# A minibinder for a dinitrogenase iron-molybdenum cofactor biosynthesis protein

The surface this binder covers is mostly helical, a patch of aliphatic side chains bordered by polar residues and a loop of proline and glycines. It belongs to a dinitrogenase iron-molybdenum cofactor biosynthesis protein from Chloroflexota. Every structure and outcome here is computed, and nothing has been measured.

Target sequence: MIIIITSQSKDLESQPNPQFGRTPYFIKYNLESDEWEALENPAQKEPGGAGIAAAQFVIDNNAKAVVSGRFGPNAHNVLRTAGVELLTFDANCESIKQVIKFYKEGSLTKG

Starting binder, 65 residues: QSPHSYYSDRDLKAMAKLIARYAKKYGKSENAKKIIRKFEEMFAEMMEAHRKQKQGGDDDDDDDQ

The predicted pose of the binder on its target:
Amino acid sequence: MIIIITSQSKDLESQPNPQFGRTPYFIKYNLESDEWEALENPAQKEPGGAGIAAAQFVIDNNAKAVVSGRFGPNAHNVLRTAGVELLTFDANCESIKQVIKFYKEGSLTKG
Amino acid sequence: QSPHSYYSDRDLKAMAKLIARYAKKYGKSENAKKIIRKFEEMFAEMMEAHRKQKQGGDDDDDDDQ
């Protein structure tokens, strides 16, 4: 079971990134094994359509849920249509590890 | 509200690419076929909204001027 979190950097101490479509990194986290990896976002530098392209990338990586600060409407529609759950983290979240903790506790807001 | 007023050419290209890639990767299952149909409906709506954007406003007039 995979979740994906938008991140400013490559590790679990990284600050979350509030933007979905142009986040520099996605943290792909396996909830069953606690294994994870950082993936560069291929959509970050797209001249346009970055929200849809980032959503495609998330779907390709088998995410059950994606967590970000906010979602644009195109990304929201694509992700919902594919059955991916959208969740938002609070601006006060300071690390990816904290976002994972809040996800496991069920305390994140549905986006 | 969307940060874009309407759908751009690049939004349409990204959606077409998404549909093609999704169909190639997942298109054998009946559940994926249902999702593909929903994406195609979304794409059709995006294309119609984009067409109305191009026909609206002042970039062309209604007669042979």
């Amino acid at each position: 079971m995979i979740i994906i979190i938008t991140s400013q950097s490559k590790d679990l101490e990284s600050q979350p990134n509030p933007q979905f479509g142009r986040t520099p990194y996605f943290i792909k986290y396996n909830l069953e094994s606690d294994e994870w990896e950082a993936l560069e976002n291929p959509a970050q530098k797209e001249p346009g359509g970055a929200g849809i392209a980032a959503a495609q990338f998330v779907i390709d990586n088998n995410a059950k849920a994606v967590v970000s600060g906010r979602f644009g409407p195109n990304a929201h529609n694509v992700l919902r249509t594919a059955g991916v759950e959208l969740l938002t983290f609070d601006a006060n979240c300071e690390s990816i590890k904290q976002v994972i903790k809040f996800y496991k506790e069920g305390s994140l807001t549905k986006g | 509200q969307s940060p874009h007023s309407y759908y751009s050419d690049r939004d349409l290209k990204a959606m077409a690419k998404l549909i093609a890639r999704y169909a190639k990767k997942y298109g054998k299952s009946e559940n994926a076929k249902k999702i593909i149909r929903k994406f195609e409906e979304m794409f059709a709506e995006m294309m119609e909204a984009h067409r109305k954007q191009k026909q609206g406003g002042d970039d062309d007039d209604d007669d042979d001027q």

The binder's first helix runs from the target's Pro47 and Gly48, across Ile52 and Gln56, to Ile59 and Asp60. Its second helix lies against the target's Asn77, Val78, Thr81 and Ala82. Substitutions are always in the binder, and the residues they contact are the target's. Each variant is made from the running best, initially the starting design, and compared with it.

1. Lys25, in the first helix, hydrogen-bonds to the backbone of the target's Asp60, while Met42, in the second, rests on Asn77 and Val78. What do Lys25Asn and Met42Ile do together? The variant ranks far lower. Asn25 only grazes Asp60, and Ile42 trades Val78 for Thr81. The binder's Tyr26 gains contact with Ile59 but loses its hydrogen bond to Asn62. Both new side chains may be too short to do the work of the old ones.

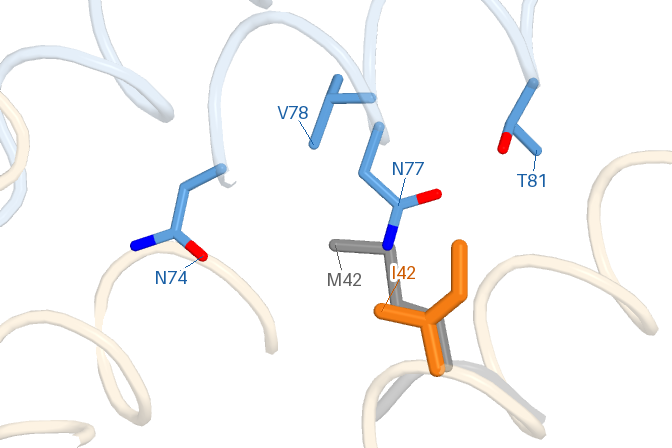
Met42Ile near Asn74, Asn77, Val78 and Thr81, with the old side chain gray, the new one orange and target residues blue. In every panel, a dashed line is a polar contact in that particular model; the text follows the consensus of the predictions, so the two can differ.

2. Leu18 sits in the first helix against the target's Ile52, Gln56 and Val78, and Lys38 in the second against Thr81. How does Leu18Arg with Lys38Phe fare? It is much less likely to bind, by the model, which finds no reliable placement for it. Burying arginine's charge against isoleucine and valine is probably costly, though the phenylalanine may contribute too.

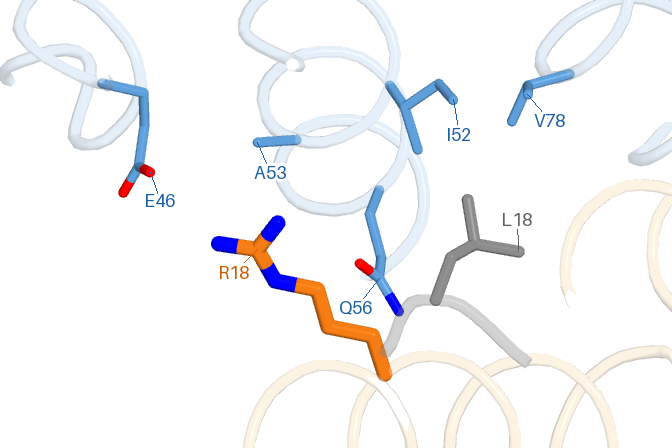
Leu18Arg among the target's Ile52, Ala53, Gln56 and Val78.

3. Arg10, in the first helix, lies against the target's Pro47 and Gly48, while the terminal Gln65 has no lasting contact. What follows from Arg10Gln and Gln65Asp? The modelled interaction gets stronger, and this variant becomes the running best. Gln10 touches only Gly48, and Asp65 stays free. A neutral side chain may suit this uncharged loop better, but the contacts do not explain the gain, and either substitution could be responsible.

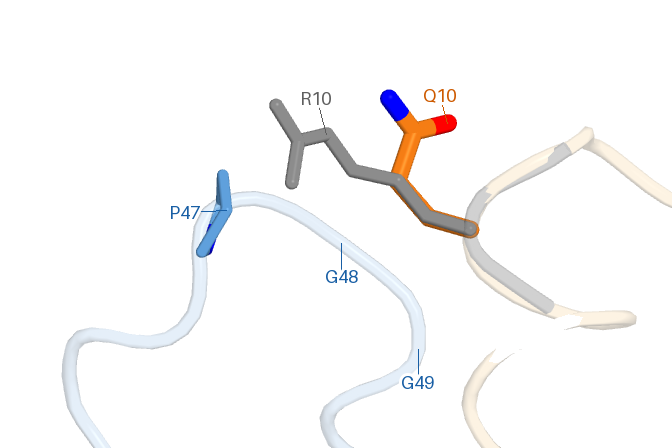
Arg10Gln beside the target's Pro47, Gly48 and Gly49.

4. Gln10 now touches the target's Gly48, and its neighbour Asp11 brushes Gly49, Ile52 and Asn74. Where do Gln10Phe and Asp11Glu leave the design? It ranks about the same, so the running best stays. Phe10 covers both Pro47 and Gly48, and the longer Glu11 settles against Ile52. The site appears to have room for both, but the added contact brings no net predicted benefit.

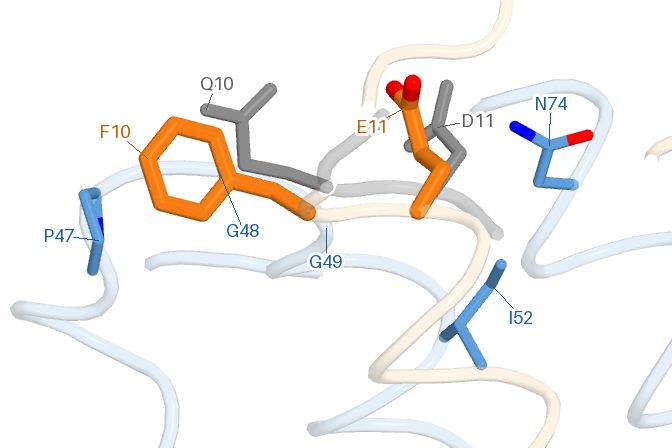
Gln10Phe and Asp11Glu with the target's Pro47, Gly48, Gly49, Ile52 and Asn74.

5. His4, in the N-terminal loop, makes no persistent contact, while Tyr26, in the first helix, hydrogen-bonds to the backbone of the target's Ile59. What is the effect of His4Phe and Tyr26Glu? The pair is predicted to be harmful. Neither new residue engages the target. The likelier cause is Glu26, since a carboxylate cannot donate a hydrogen bond as tyrosine's hydroxyl does, and it brings negative charge near the target's Asp60.

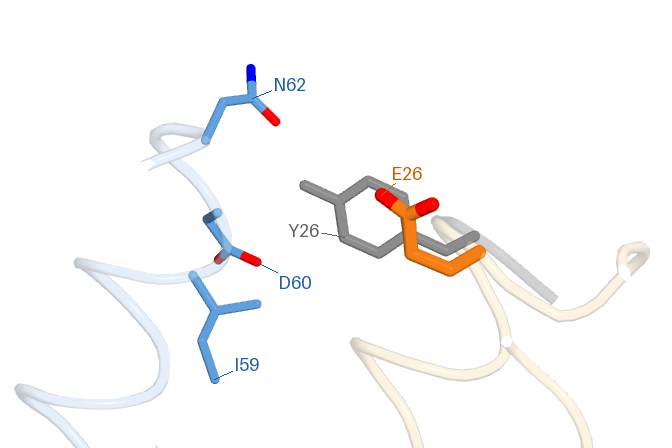
Tyr26Glu near the target's Ile59, Asp60 and Asn62.

6. Leu18 contacts the target's Ile52, Gln56 and Val78, and Met42 lies along Asn77, Val78 and Thr81. How do Leu18Phe and Met42Tyr compare? They are predicted to be harmless but no improvement, and are not kept. Phe18 extends its contacts to Ile59, while Tyr42 lies against Asn74 and Asn77 and hydrogen-bonds to Asn74. The binder repositions: Lys25 forms a salt bridge with Asp60, and Tyr26 bonds to Asp60 and leans on Ile59. Both give up their backbone hydrogen bonds, and Ile35 leaves Ala82, so gains and losses may cancel.

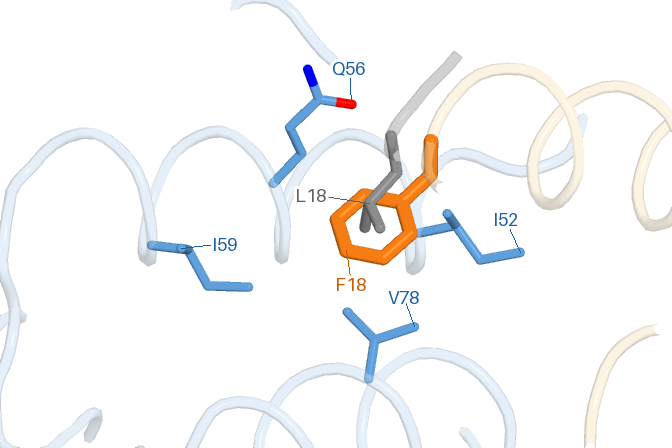
Leu18Phe among the target's Ile52, Gln56, Ile59 and Val78.

7. The terminal Gln1 has no regular partner, and Ile35, in the second helix, touches the target's Ala82. What comes of Gln1Glu and Ile35His? The modelled interaction gets much weaker. Glu1 remains free, while His35 contacts Thr81 and Ala82 and hydrogen-bonds to the Thr81 backbone. These contacts do not account for the drop. One possibility is that a polar ring fits poorly where isoleucine offered a hydrophobic surface.

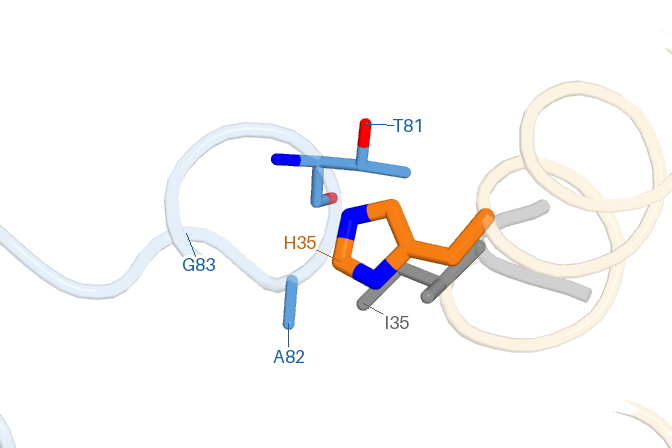
Ile35His beside the target's Thr81, Ala82 and Gly83.

8. Asp11 skims the target's Gly49, Ile52 and Asn74, and Lys25 bonds to the Asp60 backbone. What happens with Asp11Asn and Lys25Tyr? This variant ranks far lower, and its position on the target is uncertain. Asparagine keeps aspartate's shape without its charge, and tyrosine lacks lysine's flexible, positive tip. Either loss could matter.

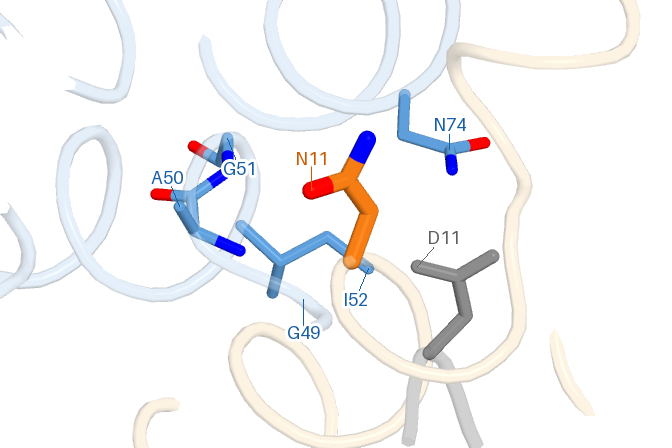
Asp11Asn, overlaid on the earlier pose, near the target's Gly49, Ile52 and Asn74.

9. In the N-terminal loop, His4 has no stable partner and Tyr7 rests on the target's Asn74. How does the design respond to His4Val and Tyr7Gly? By the model it becomes far less likely to bind, and no dependable complex emerges. Glycine removes the ring that covered Asn74 and loosens the backbone, which makes it the more plausible cause.

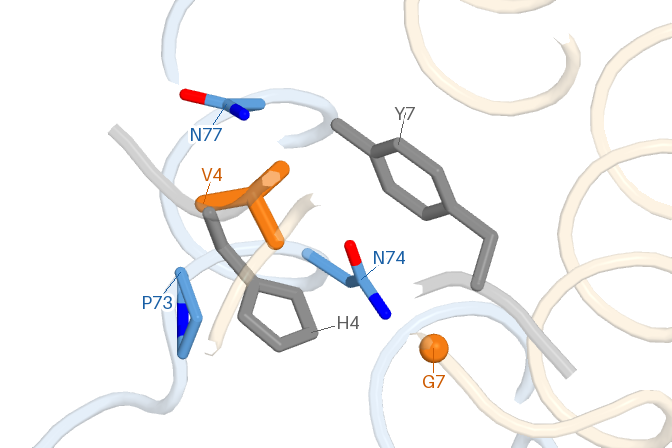
Tyr7Gly and His4Val, overlaid on the earlier pose, with the target's Pro73, Asn74 and Asn77.

10. Met15, in the first helix, contacts the target's Ile52 and Val78, while Lys25 reaches the Asp60 backbone. What do Met15Arg and Lys25Arg bring? Together they are predicted to be very harmful, leaving the binder without a well-defined position. Arg25 preserves the positive charge, whereas Arg15 introduces one into a hydrophobic patch. That points toward position 15, although no replacement for Lys25 has yet appeared in a variant that holds its rank.

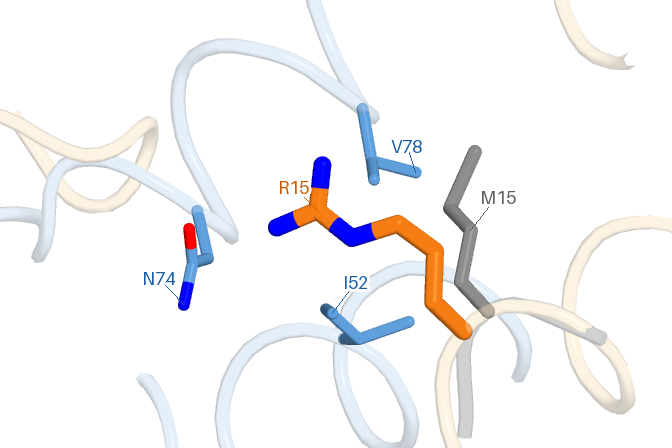
Met15Arg, overlaid on the earlier pose, with the target's Ile52, Asn74 and Val78.

11. Ser2, near the N-terminus, holds no contact, and Tyr22, in the first helix, lies against the target's Ile59. What is the result of Ser2Val and Tyr22Ile? The ranking falls steeply. Neither new residue keeps hold of the target, and the binder moves, costing Tyr26 its bond to the Ile59 backbone and Ile35 its contact with Ala82. Isoleucine is hydrophobic, but it probably cannot span the gap that the ring filled.

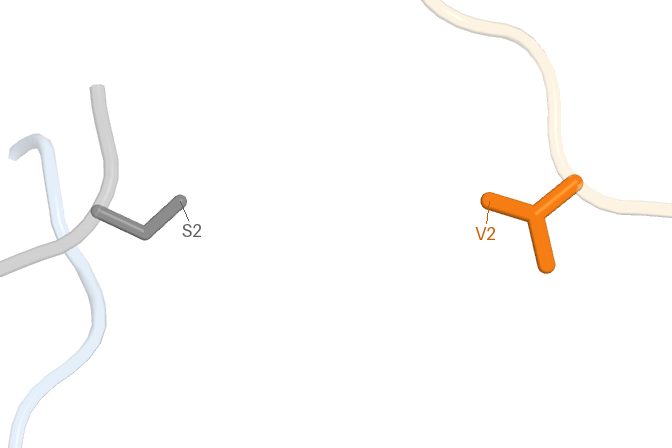
Ser2Val, with the old binder overlaid on the new pose and no target residue close enough to draw.

12. Gln1 is unengaged, and Lys38 leans on the target's Thr81. What do Gln1Asn and Lys38Glu change? The modelled interaction is about as strong as before, and the running best stands. Asn1 stays free, and Glu38 still lies against Thr81. Tolerance of the charge reversal suggests that this contact relies on the flexible carbon chain that lysine and glutamate share.

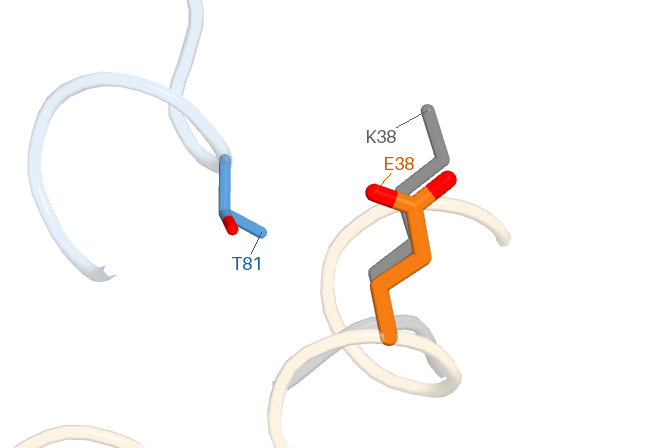
Lys38Glu beside the target's Thr81.

13. Asp11 lightly touches the target's Gly49, Ile52 and Asn74, and Leu18 nestles against Ile52, Gln56 and Val78. How do Asp11Glu and Leu18Glu turn out? The variant ranks far lower and cannot be placed with confidence. Glu11 is tolerated in variant 4, so suspicion falls on Glu18. With the arginine and phenylalanine results, this suggests that position 18 can grow but needs to stay hydrophobic.

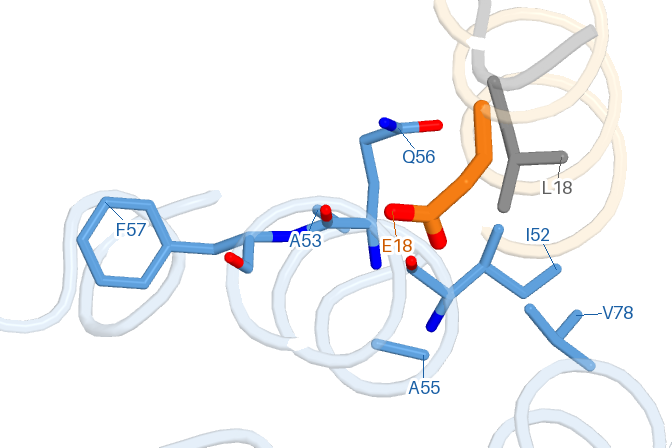
Leu18Glu, overlaid on the earlier pose, among the target's Ile52, Ala55, Gln56 and Val78.

14. His4 does not engage the target, while Phe39, in the second helix, covers its Val78, Thr81 and Ala82. What does the model make of His4Asn and Phe39Met? Predicted binding becomes much less likely, with no trustworthy arrangement of the two chains. Methionine is nonpolar too, so the missing feature may be the broad, rigid ring, though a contribution from Asn4 cannot be excluded.

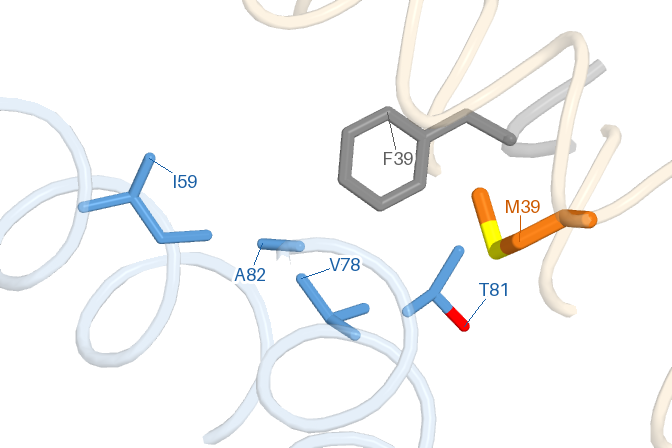
Phe39Met with the target's Ile59, Val78, Thr81 and Ala82.

15. Gln1 has no fixed partner, and Lys38 contacts the target's Thr81. What is the outcome of Gln1Asn with Lys38Tyr? The combination is predicted to be severely harmful, and the complex is left unresolved. Variant 12 also carries Asn1 and differs only at position 38, so the tyrosine accounts for the difference. A bulky ring may fit badly here, which means Phe38 could also have contributed in variant 2.

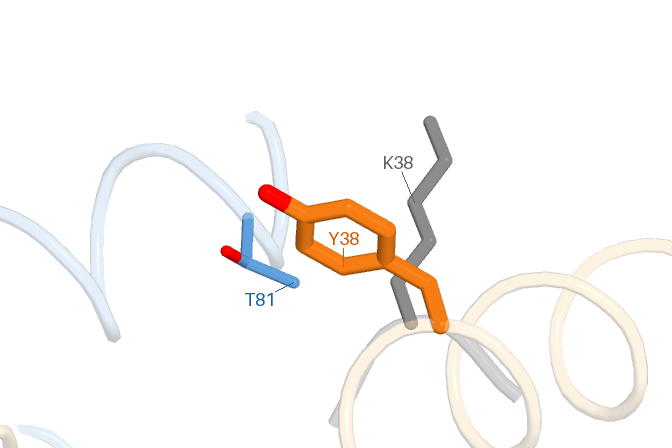
Lys38Tyr, overlaid on the earlier pose, beside the target's Thr81.

16. Gln1 is free, and Asp11 sits at the fringe of the target's Gly49, Ile52 and Asn74. How do Gln1Ser and Asp11Gln perform? The modelled interaction weakens. Ser1 finds no partner and Gln11 keeps the same faint contacts, but the binder shifts, drawing Ile35 off Ala82 and Met42 off Val78. Both variants with an amide at position 11 rank lower, while glutamate can be tolerated, so negative charge may help there. The contacts do not show why.

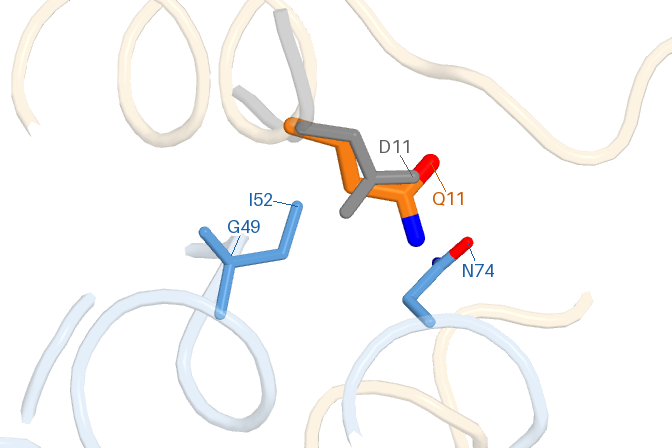
Asp11Gln near the target's Gly49, Ile52 and Asn74.

17. Tyr6, in the N-terminal loop, has no consistent contact, and Gln10 touches the target's Gly48. What do Tyr6Asn and Gln10His do? They are predicted to be helpful, and both are carried into the new running best. Asn6 remains unengaged, while His10 contacts Pro47 as well as Gly48. A compact polar ring may suit this loop. However, arginine and phenylalanine reach the same residues, so contact alone is no explanation, and Asn6 may share the credit.

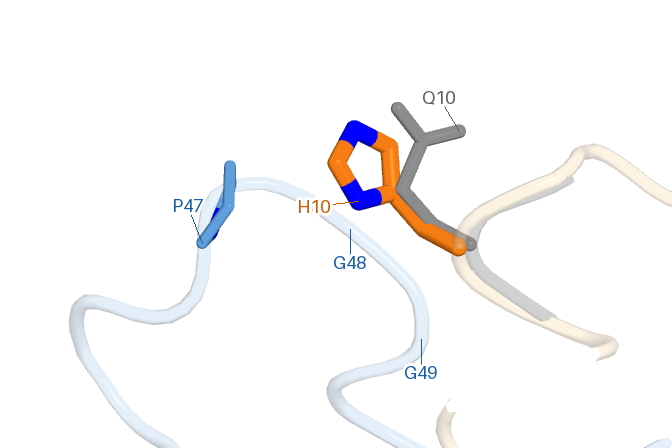
Gln10His beside the target's Pro47, Gly48 and Gly49.

18. Tyr22 rests against the target's Ile59, and Phe39 against Val78, Thr81 and Ala82. How does Tyr22Gln with Phe39Ile compare? It ranks far lower, and the model settles on no convincing complex. Each substitution removes an aromatic ring from a largely nonpolar contact. Their effects cannot be separated, but the result agrees with variants 11 and 14, which each lose one of these rings.

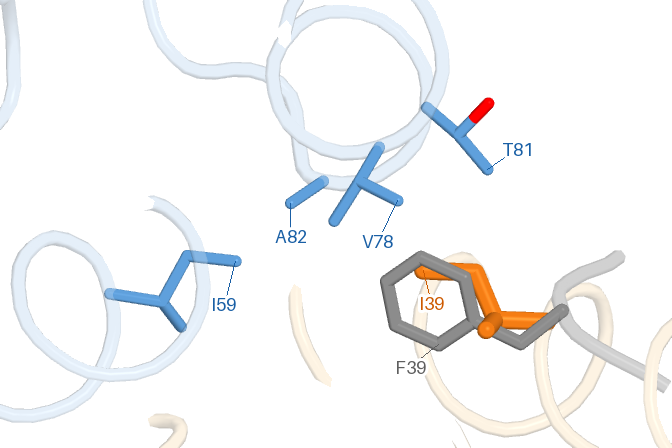
Phe39Ile with the target's Ile59, Val78, Thr81 and Ala82.

The best design overall is variant 17. It differs from the start by Tyr6Asn, Arg10His and Gln65Asp, ranks higher, and has a confidently predicted interface.

Final sequence: QSPHSNYSDHDLKAMAKLIARYAKKYGKSENAKKIIRKFEEMFAEMMEAHRKQKQGGDDDDDDDD

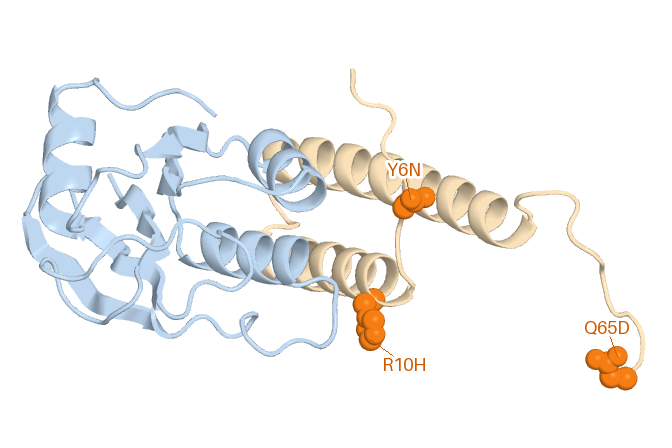
The final complex, with the target pale blue, the binder pale orange and side chains that differ from the start as orange spheres.

Since substitutions come in pairs, most lessons about single positions are inferences. The predictions favor a hydrophobic centre over the target's Ile52, Ile59 and Val78. That means Met15 and Leu18 in the binder, with phenylalanine tolerated at 18 alongside Tyr42, and aromatic rings at 22 and 39. Ile35 and Met42 extend this cover along the target's Asn77 to Ala82.

At one edge, the predictions favor keeping Lys25 and Tyr26 as hydrogen-bond donors to the backbone of the target's Asp60 and Ile59. The binder's Arg21 forms a salt bridge with Asp60, though no variant tests it. At the other edge, they favor Tyr7 against the target's Asn74, histidine at 10 against Pro47 and Gly48, and an acidic residue at 11. Position 38 accepts a flexible side chain of either charge beside the target's Thr81.

The changes to avoid, by these predictions, are a charge at 15 or 18, an aromatic ring at 38, histidine at 35, and loss of the rings at 7, 22, 26 or 39.